The target is a tetratricopeptide repeat protein from the PVC group.

Target sequence: MTPAELKQSALKDARPPAGLGEAALALWYLKKGDWDKSHAIAQDLHDAHGAWIHGLLHLIEGDLSNARYWFAEAGRPPVKPAQAEALWDEIATVVLA

Starting antibody Fv, with heavy (HC) and light (LC) chains each numbered sequentially: VH: EVQLLESGPGLVKPSQTLSLTCTVSGGSVSDSDYRWSWIRQHPGKGLEWIGYILGGESTYYNPSLKSRVAMSVDTSKNQFSLTLSSVTAADTAVYYCARAHRRYPGRLIWGQGTLVTVSS VL: DIQMTQSPSSLSASVGDRVTIACRASQSVMGFLNWYQQKPGKAPKLLIYAASKLESGVPSRFSGSGSGTDFTLTISSVRPEDFATYFCQQGFIFPLTFGQGTKVDIK

Predicted structure:
Amino acid sequence: MTPAELKQSALKDARPPAGLGEAALALWYLKKGDWDKSHAIAQDLHDAHGAWIHGLLHLIEGDLSNARYWFAEAGRPPVKPAQAEALWDEIATVVLA
Amino acid sequence: EVQLLESGPGLVKPSQTLSLTCTVSGGSVSDSDYRWSWIRQHPGKGLEWIGYILGGESTYYNPSLKSRVAMSVDTSKNQFSLTLSSVTAADTAVYYCARAHRRYPGRLIWGQGTLVTVSS
Amino acid sequence: DIQMTQSPSSLSASVGDRVTIACRASQSVMGFLNWYQQKPGKAPKLLIYAASKLESGVPSRFSGSGSGTDFTLTISSVRPEDFATYFCQQGFIFPLTFGQGTKVDIK
Repeated sequence: MTPAELKQSALKDARPPAGLGEAALALWYLKKGDWDKSHAIAQDLHDAHGAWIHGLLHLIEGDLSNARYWFAEAGRPPVKPAQAEALWDEIATVVLA
Repeated sequence: EVQLLESGPGLVKPSQTLSLTCTVSGGSVSDSDYRWSWIRQHPGKGLEWIGYILGGESTYYNPSLKSRVAMSVDTSKNQFSLTLSSVTAADTAVYYCARAHRRYPGRLIWGQGTLVTVSS
Repeated sequence: DIQMTQSPSSLSASVGDRVTIACRASQSVMGFLNWYQQKPGKAPKLLIYAASKLESGVPSRFSGSGSGTDFTLTISSVRPEDFATYFCQQGFIFPLTFGQGTKVDIK
């Protein structure tokens, strides 16, 4: 599954595609606008991908200090709120590679 | 069951400061999960988001108004407030207070609205 | 700022008609798009949040769809009480911004 296919699924489908890894599933719910489900999945991942998505979630909700903390935990540079859409694309490319 | 009610003068003269208060019931203005917001609606026009205050201290104002806007919280009265300085006729609008959960910042619960007219 | 553009600006419908209102964002807001109904002299009332989720107590004839930049509010069978102005609003990036509104008149 490509990042474009994951986006299209979030646009068109009521339910996520079967067989998504948990990081891809968190990204799907985030693109769907379900912050709470996305956060619950990312919080339980306990890895660099989970931390990166976690940072994106706090960036979107406007908790910038917490977002910076999680980007650092992921080993990733900080990102400004206006870049959130591009960051989703970047994470999806890495997660689905 | 959260209810929001705006109060303040309905008429303000040009160059003066507009001051409004929102009284919160069925919830607490101190709850850090919520952004306490102001929105205005110009006559016959769309809605303009003014800003929010979070946790009684953290504010974000619409850049178009930032130089003239201040917001504050009074926890003892369970109220939050808006001031808008140096008003002109362009500031005539219905002013709404609103609450949003910080995770869904656009999912607003609205007060009744109060008309403020700026006129000599 | 993210500009939100609604179309049409107004429409007339008969009871029972299907009504569709479009909303376009100047850049992606993901699924963080809300719809409000405003009746004359009243505050806006939330209908749809997260693009497609129905707020509690809102009739099932209202539905929303879309993600990214293009969104739609649909009223499957218009009723007399649906006479109102409808606004879309993005909740993704501050400042929060609203569409200019769509006035629905019931014939």

All structures and changes in binding described here are computed predictions, not measurements.

What does LC M30K + LC F32Y do to the starting design?

Result: The mutant ranks worse, so the start remains the working design. LC M30 lies against target K31, I60, E85 and W88, and LC F32 against target L30, G33, W35 and I60. The mutant cannot be placed reliably. Added polarity may suit this partly hydrophobic surface poorly, but neither mutation can be singled out.

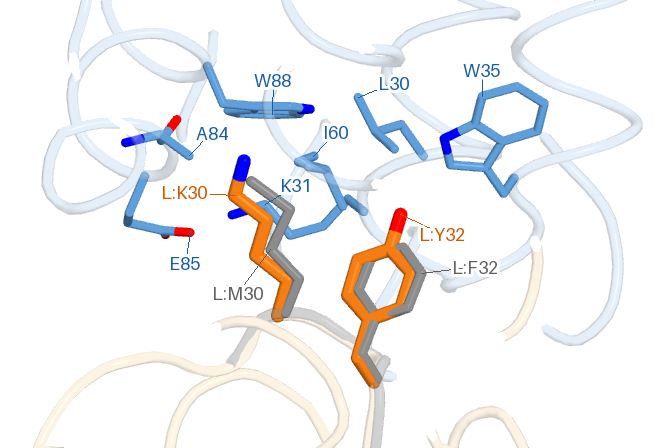
LC M30K + LC F32Y overlaid on the earlier pose near target L30, K31, W35, I60 and W88, with old side chains gray, new ones orange and target residues blue. Throughout, dashed lines are the polar contacts of just the one model drawn; the text follows the consensus of the predictions, so the two can differ.

How does LC G31P fare?

Result: It is predicted to be harmful. LC G31 makes a backbone-to-backbone hydrogen bond with target K31, whereas the mutant's binding position is uncertain. Proline restricts the backbone and lacks an amide hydrogen, so it may disrupt this pairing.

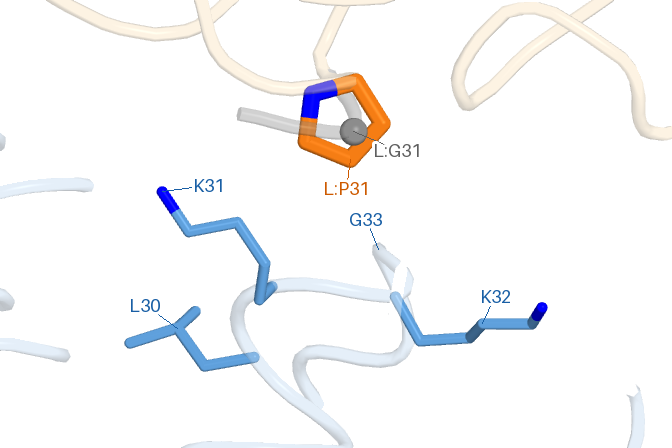
LC G31P beside target L30, K31, K32 and G33.

What about LC G31L?

Result: Leucine also ranks worse, with no dependable model of the complex. It retains the amide hydrogen, which suggests that the bond to target K31 relies on glycine's small size or backbone freedom.

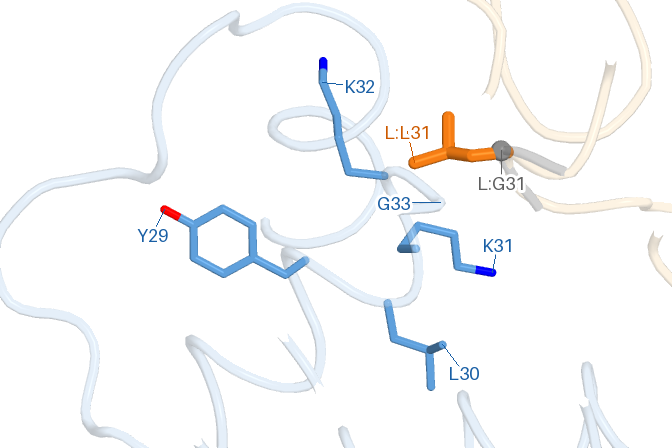
LC G31L overlaid on the earlier pose near target Y29 through G33.

What is the effect of LC M30W?

Result: The mutation is predicted to be helpful and enters the working design. Tryptophan keeps methionine's contacts, adds target L30 and A84, and hydrogen-bonds to target E85. Its broad ring probably fills this helical surface better while offering an NH donor. Elsewhere, LC S67 gains a hydrogen bond to the target L11 backbone, LC S28 loses its hold on target E85, and HC Y104 loses its bond to the target W35 backbone.

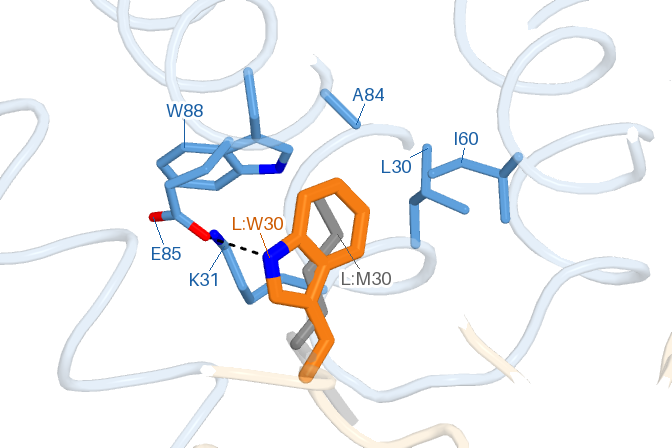
LC M30W among target L30, K31, I60, A84, E85 and W88.

How does HC R103H + LC V29I compare?

Result: The pair ranks better, and both are carried forward. HC H103 stays against target W35 but trades arginine's salt bridge with target D36 for a hydrogen bond to target E61. HC Y104 regains its packing and backbone bond with target W35, while HC R102 loses its salt bridge to target E61. LC position 29 makes no steady target contact with either side chain, though it could shape its loop, so the credit cannot be divided.

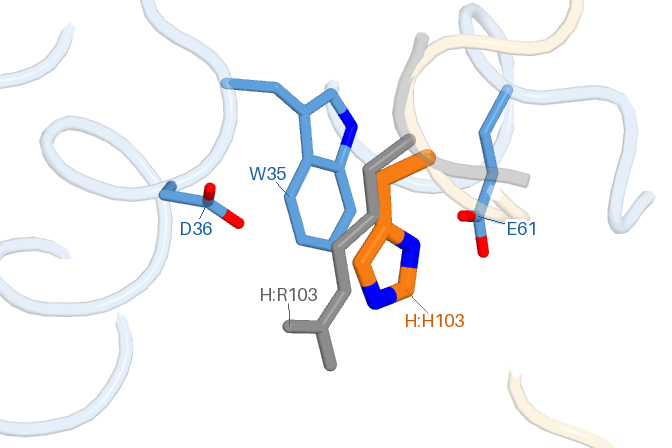
HC R103H with target W35, D36 and E61.

What happens with LC A50D + LC F94N?

Result: This mutant ranks far worse. LC A50 grazes target K32 and G33, and LC F94 rests on target G62; where their replacements sit is unclear. An acid near target D34 or the loss of aromatic packing could be responsible.

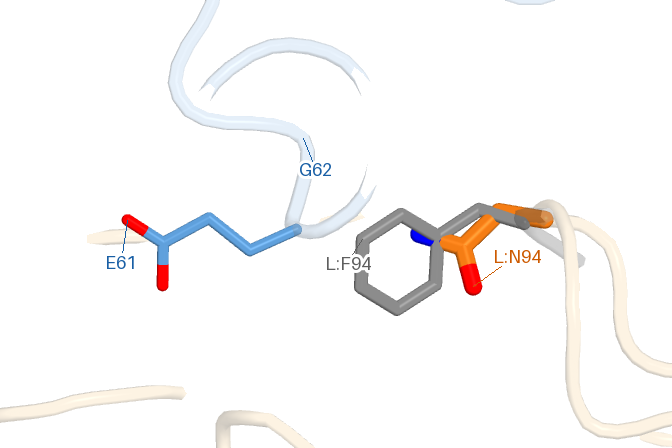
LC F94N beside target E61 and G62.

Where does LC G31D + LC I93K rank?

Result: It ranks far worse and has no trustworthy pose. Replacing the glycine that bonds to target K31 is a plausible cause, given the proline and leucine mutants. LC I93 only brushes target P81 and A82, but lysine there may contribute.

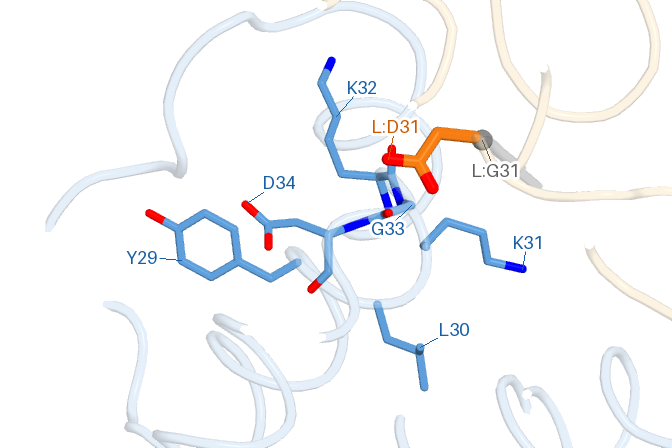
LC G31D overlaid on the earlier pose near target Y29 through D34.

What does LC F92V do?

Result: It is predicted to be very harmful. Phenylalanine sits against target I60, which valine scarcely reaches. Both are hydrophobic, so the ring's size probably matters for covering this target side chain.

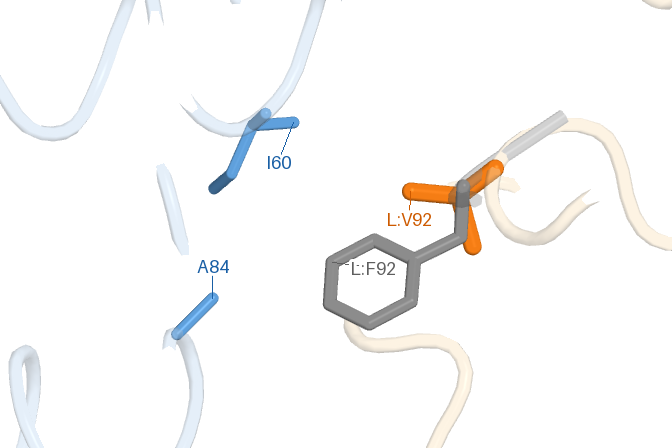
LC F92V with target I60 and A84.

And LC F32M?

Result: Methionine ranks far worse. LC F32 covers target L30, G33 and I60, and the mutant cannot be positioned with confidence. A flexible chain may be a poor substitute for a flat, rigid ring on this patch.

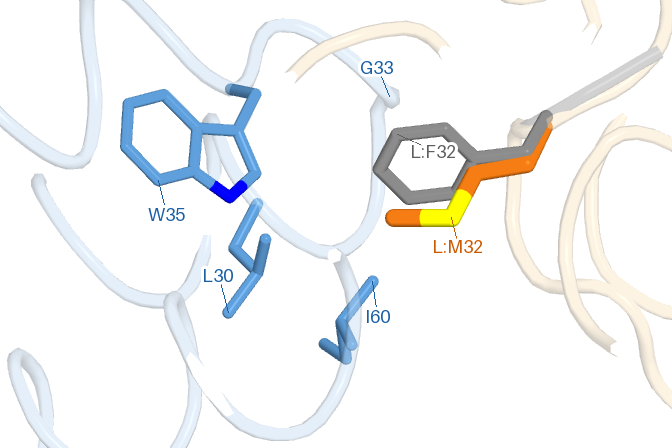
LC F32M near target L30, G33, W35 and I60.

How does HC R35Y + HC Y104H turn out?

Result: The combination is predicted to be very harmful. HC R35 hydrogen-bonds to the target E61 backbone, while HC Y104 lies against target W35 and D36 and bonds to their backbones. The mutant's contacts are uncertain, and disturbing either anchor could explain the drop.

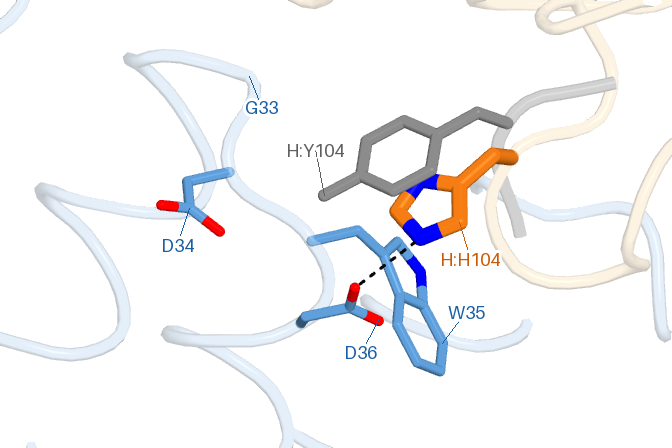
HC Y104H beside target G33, D34, W35 and D36.

What follows from LC I93Y?

Result: The mutant ranks worse. Isoleucine skims target P81 and A82, tyrosine skims only the former, and HC R102 recovers its salt bridge with target E61. These contacts do not explain the decline.

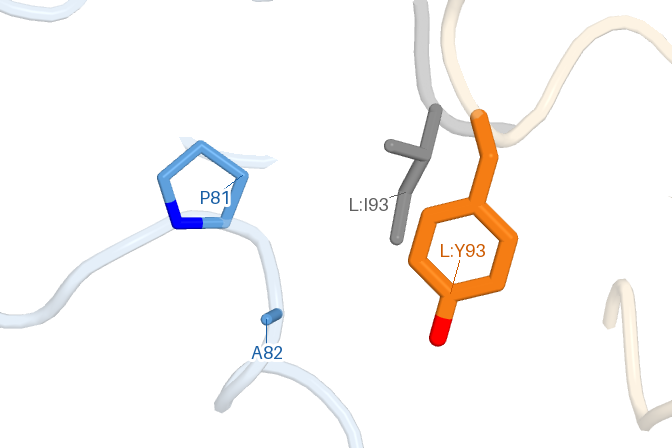
LC I93Y near target P81 and A82.

How does LC W30I fare?

Result: Isoleucine ranks far worse, leaving no reliable pose. In the working design, LC W30 spans target L30, K31, L56, I60, A84, E85 and W88. A small branched side chain probably cannot bridge that surface, and it cannot hydrogen-bond to target E85.

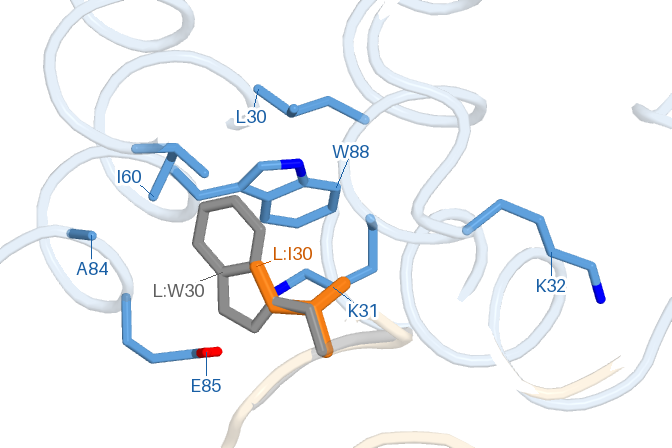
LC W30I overlaid on the earlier pose near target L30, K31, I60, E85 and W88.

What is the effect of HC R35T?

Result: This mutation is predicted to be very harmful, and the mutant's placement is unresolved. Threonine is probably too short to replace arginine's hydrogen bond to the target E61 backbone. It also removes a positive charge beside an acidic stretch.

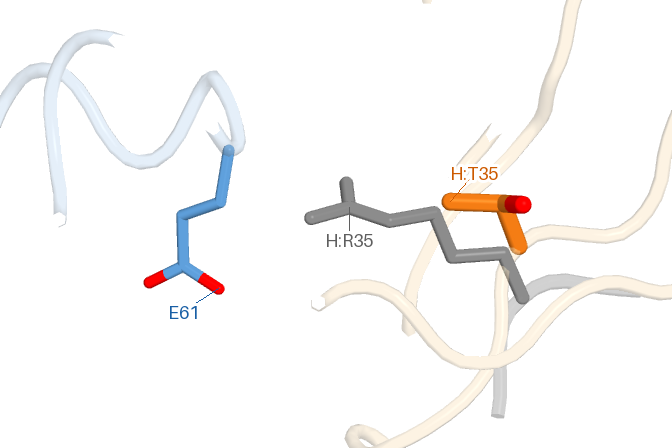
HC R35T with target E61.

Where does LC W30F rank?

Result: It ranks far worse. Phenylalanine keeps most of the packing but loses target L56 and the hydrogen bond to target E85. HC H103 switches its bond from target E61 to D36, while LC S28 and LC F32 gain contact with target E85 and W35, respectively. Aromatic character alone seems insufficient without tryptophan's size and NH group.

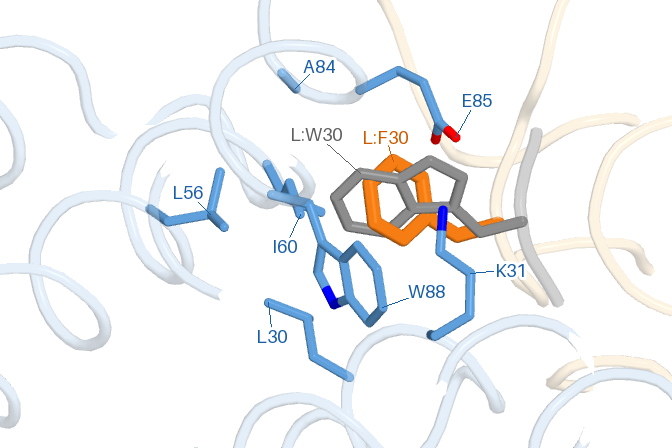
LC W30F among target L30, K31, L56, I60, A84, E85 and W88.

What about LC S28R?

Result: Arginine is predicted to be very harmful. LC S28 now makes only glancing contact with target E85, and the mutant yields no credible pose. An opposite charge might seem attractive there, and the contacts leave the loss unexplained.

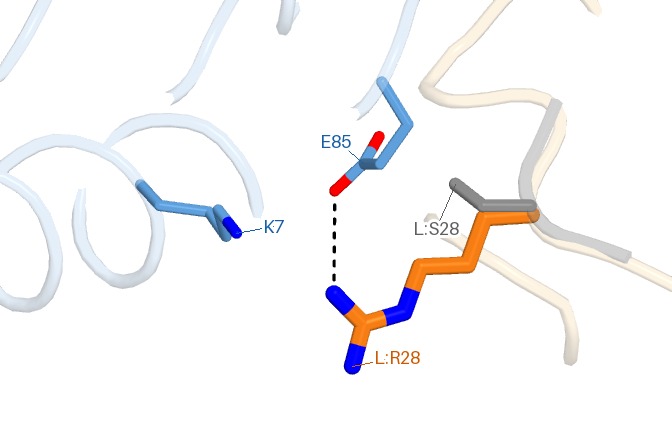
LC S28R near target K7 and E85.

What happens with LC A50E?

Result: The mutant ranks far worse and cannot be placed reliably. Alanine lightly touches target K32 and G33. Glutamate may crowd this loop or be repelled by target D34, which would also fit the earlier mutant containing LC A50D.

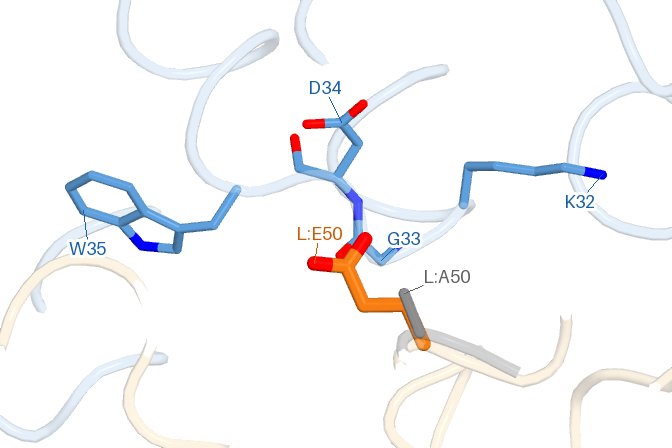
LC A50E overlaid on the earlier pose near target K32, G33, D34 and W35.

How does HC P105K compare?

Result: It ranks better and joins the working design. Proline has no steady target contact, whereas lysine hydrogen-bonds to the target I60 backbone and lies along target E61. A long, positive side chain plausibly suits this acidic helix end. HC R102 regains its salt bridge to target E61, HC H103 shifts its bond from target E61 to D36, and LC F32 picks up target W35. HC Y104 loses its bond to the target W35 backbone.

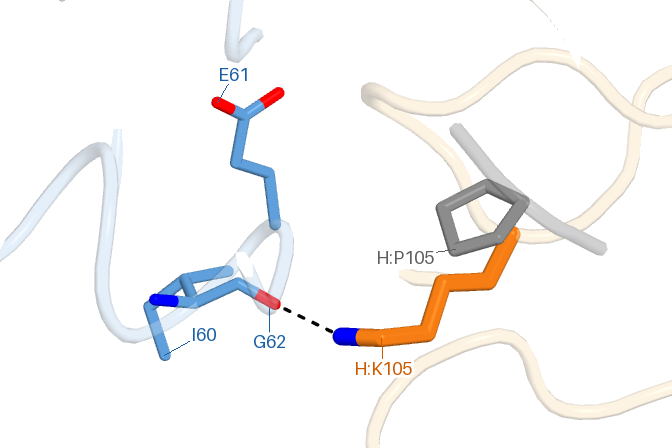
HC P105K beside target I60, E61 and G62.

What does HC H103S + LC W30F do?

Result: The pair is predicted to be very harmful. HC S103 still meets target W35 but lacks the bond to target D36, which HC Y104 also loses. LC F30 gives up target I60 and the bond to target E85. New contacts from LC S67 to target K31 and LC F92 to target A84 apparently do not compensate. Since LC W30F alone ranks far worse, serine's share is unknown.

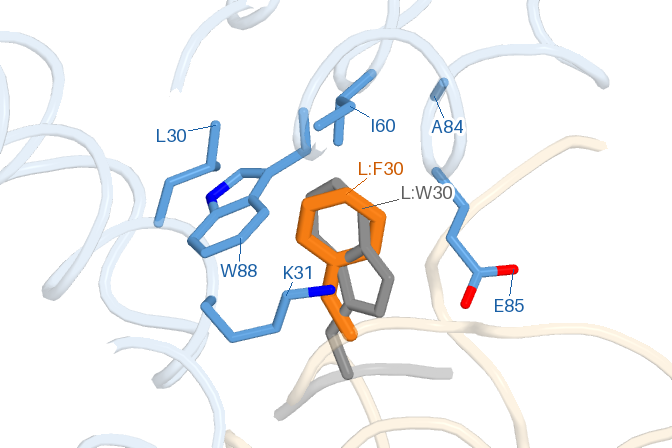
LC W30F among target L30, K31, I60, A84, E85 and W88.

The best design overall carries LC M30W + LC V29I + HC R103H + HC P105K. It ranks far better than the start, and its interface is predicted with confidence.

Final sequence: VH: EVQLLESGPGLVKPSQTLSLTCTVSGGSVSDSDYRWSWIRQHPGKGLEWIGYILGGESTYYNPSLKSRVAMSVDTSKNQFSLTLSSVTAADTAVYYCARAHRHYKGRLIWGQGTLVTVSS VL: DIQMTQSPSSLSASVGDRVTIACRASQSIWGFLNWYQQKPGKAPKLLIYAASKLESGVPSRFSGSGSGTDFTLTISSVRPEDFATYFCQQGFIFPLTFGQGTKVDIK

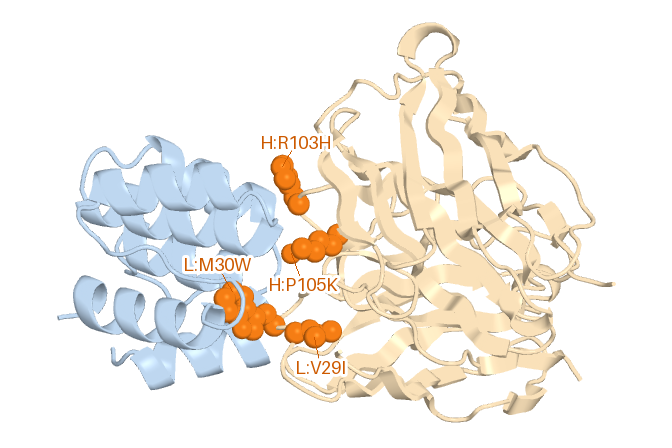
The final complex, with the target pale blue, the binder pale orange and side chains that differ from the start as orange spheres.

The predictions favor aromatic cover around target I60. That means tryptophan at LC 30, for broad packing and a hydrogen bond to target E85, and phenylalanines at LC 32 and LC 92. Glycine is preferred at LC 31, where the two backbones meet.

Around target E61 and D63, they favor long, positive side chains: arginine at HC 35 and lysine at HC 105, alongside HC R102. HC H103 and HC Y104 offer rings and hydrogen bonds to target W35 and D36, though neither position is tested alone. The salt bridges of HC R102, the bridge from LC K53 to target D34 and the contact of LC S67 with target L11 appear in the model but are untested by mutation.

The changes to avoid are shrinking the LC aromatics at 30, 32 and 92, replacing LC G31, shortening HC R35 and placing an acid at LC 50. Light contact does not guarantee room for a larger residue, since LC S28R, LC A50E and LC I93Y are all predicted to be harmful.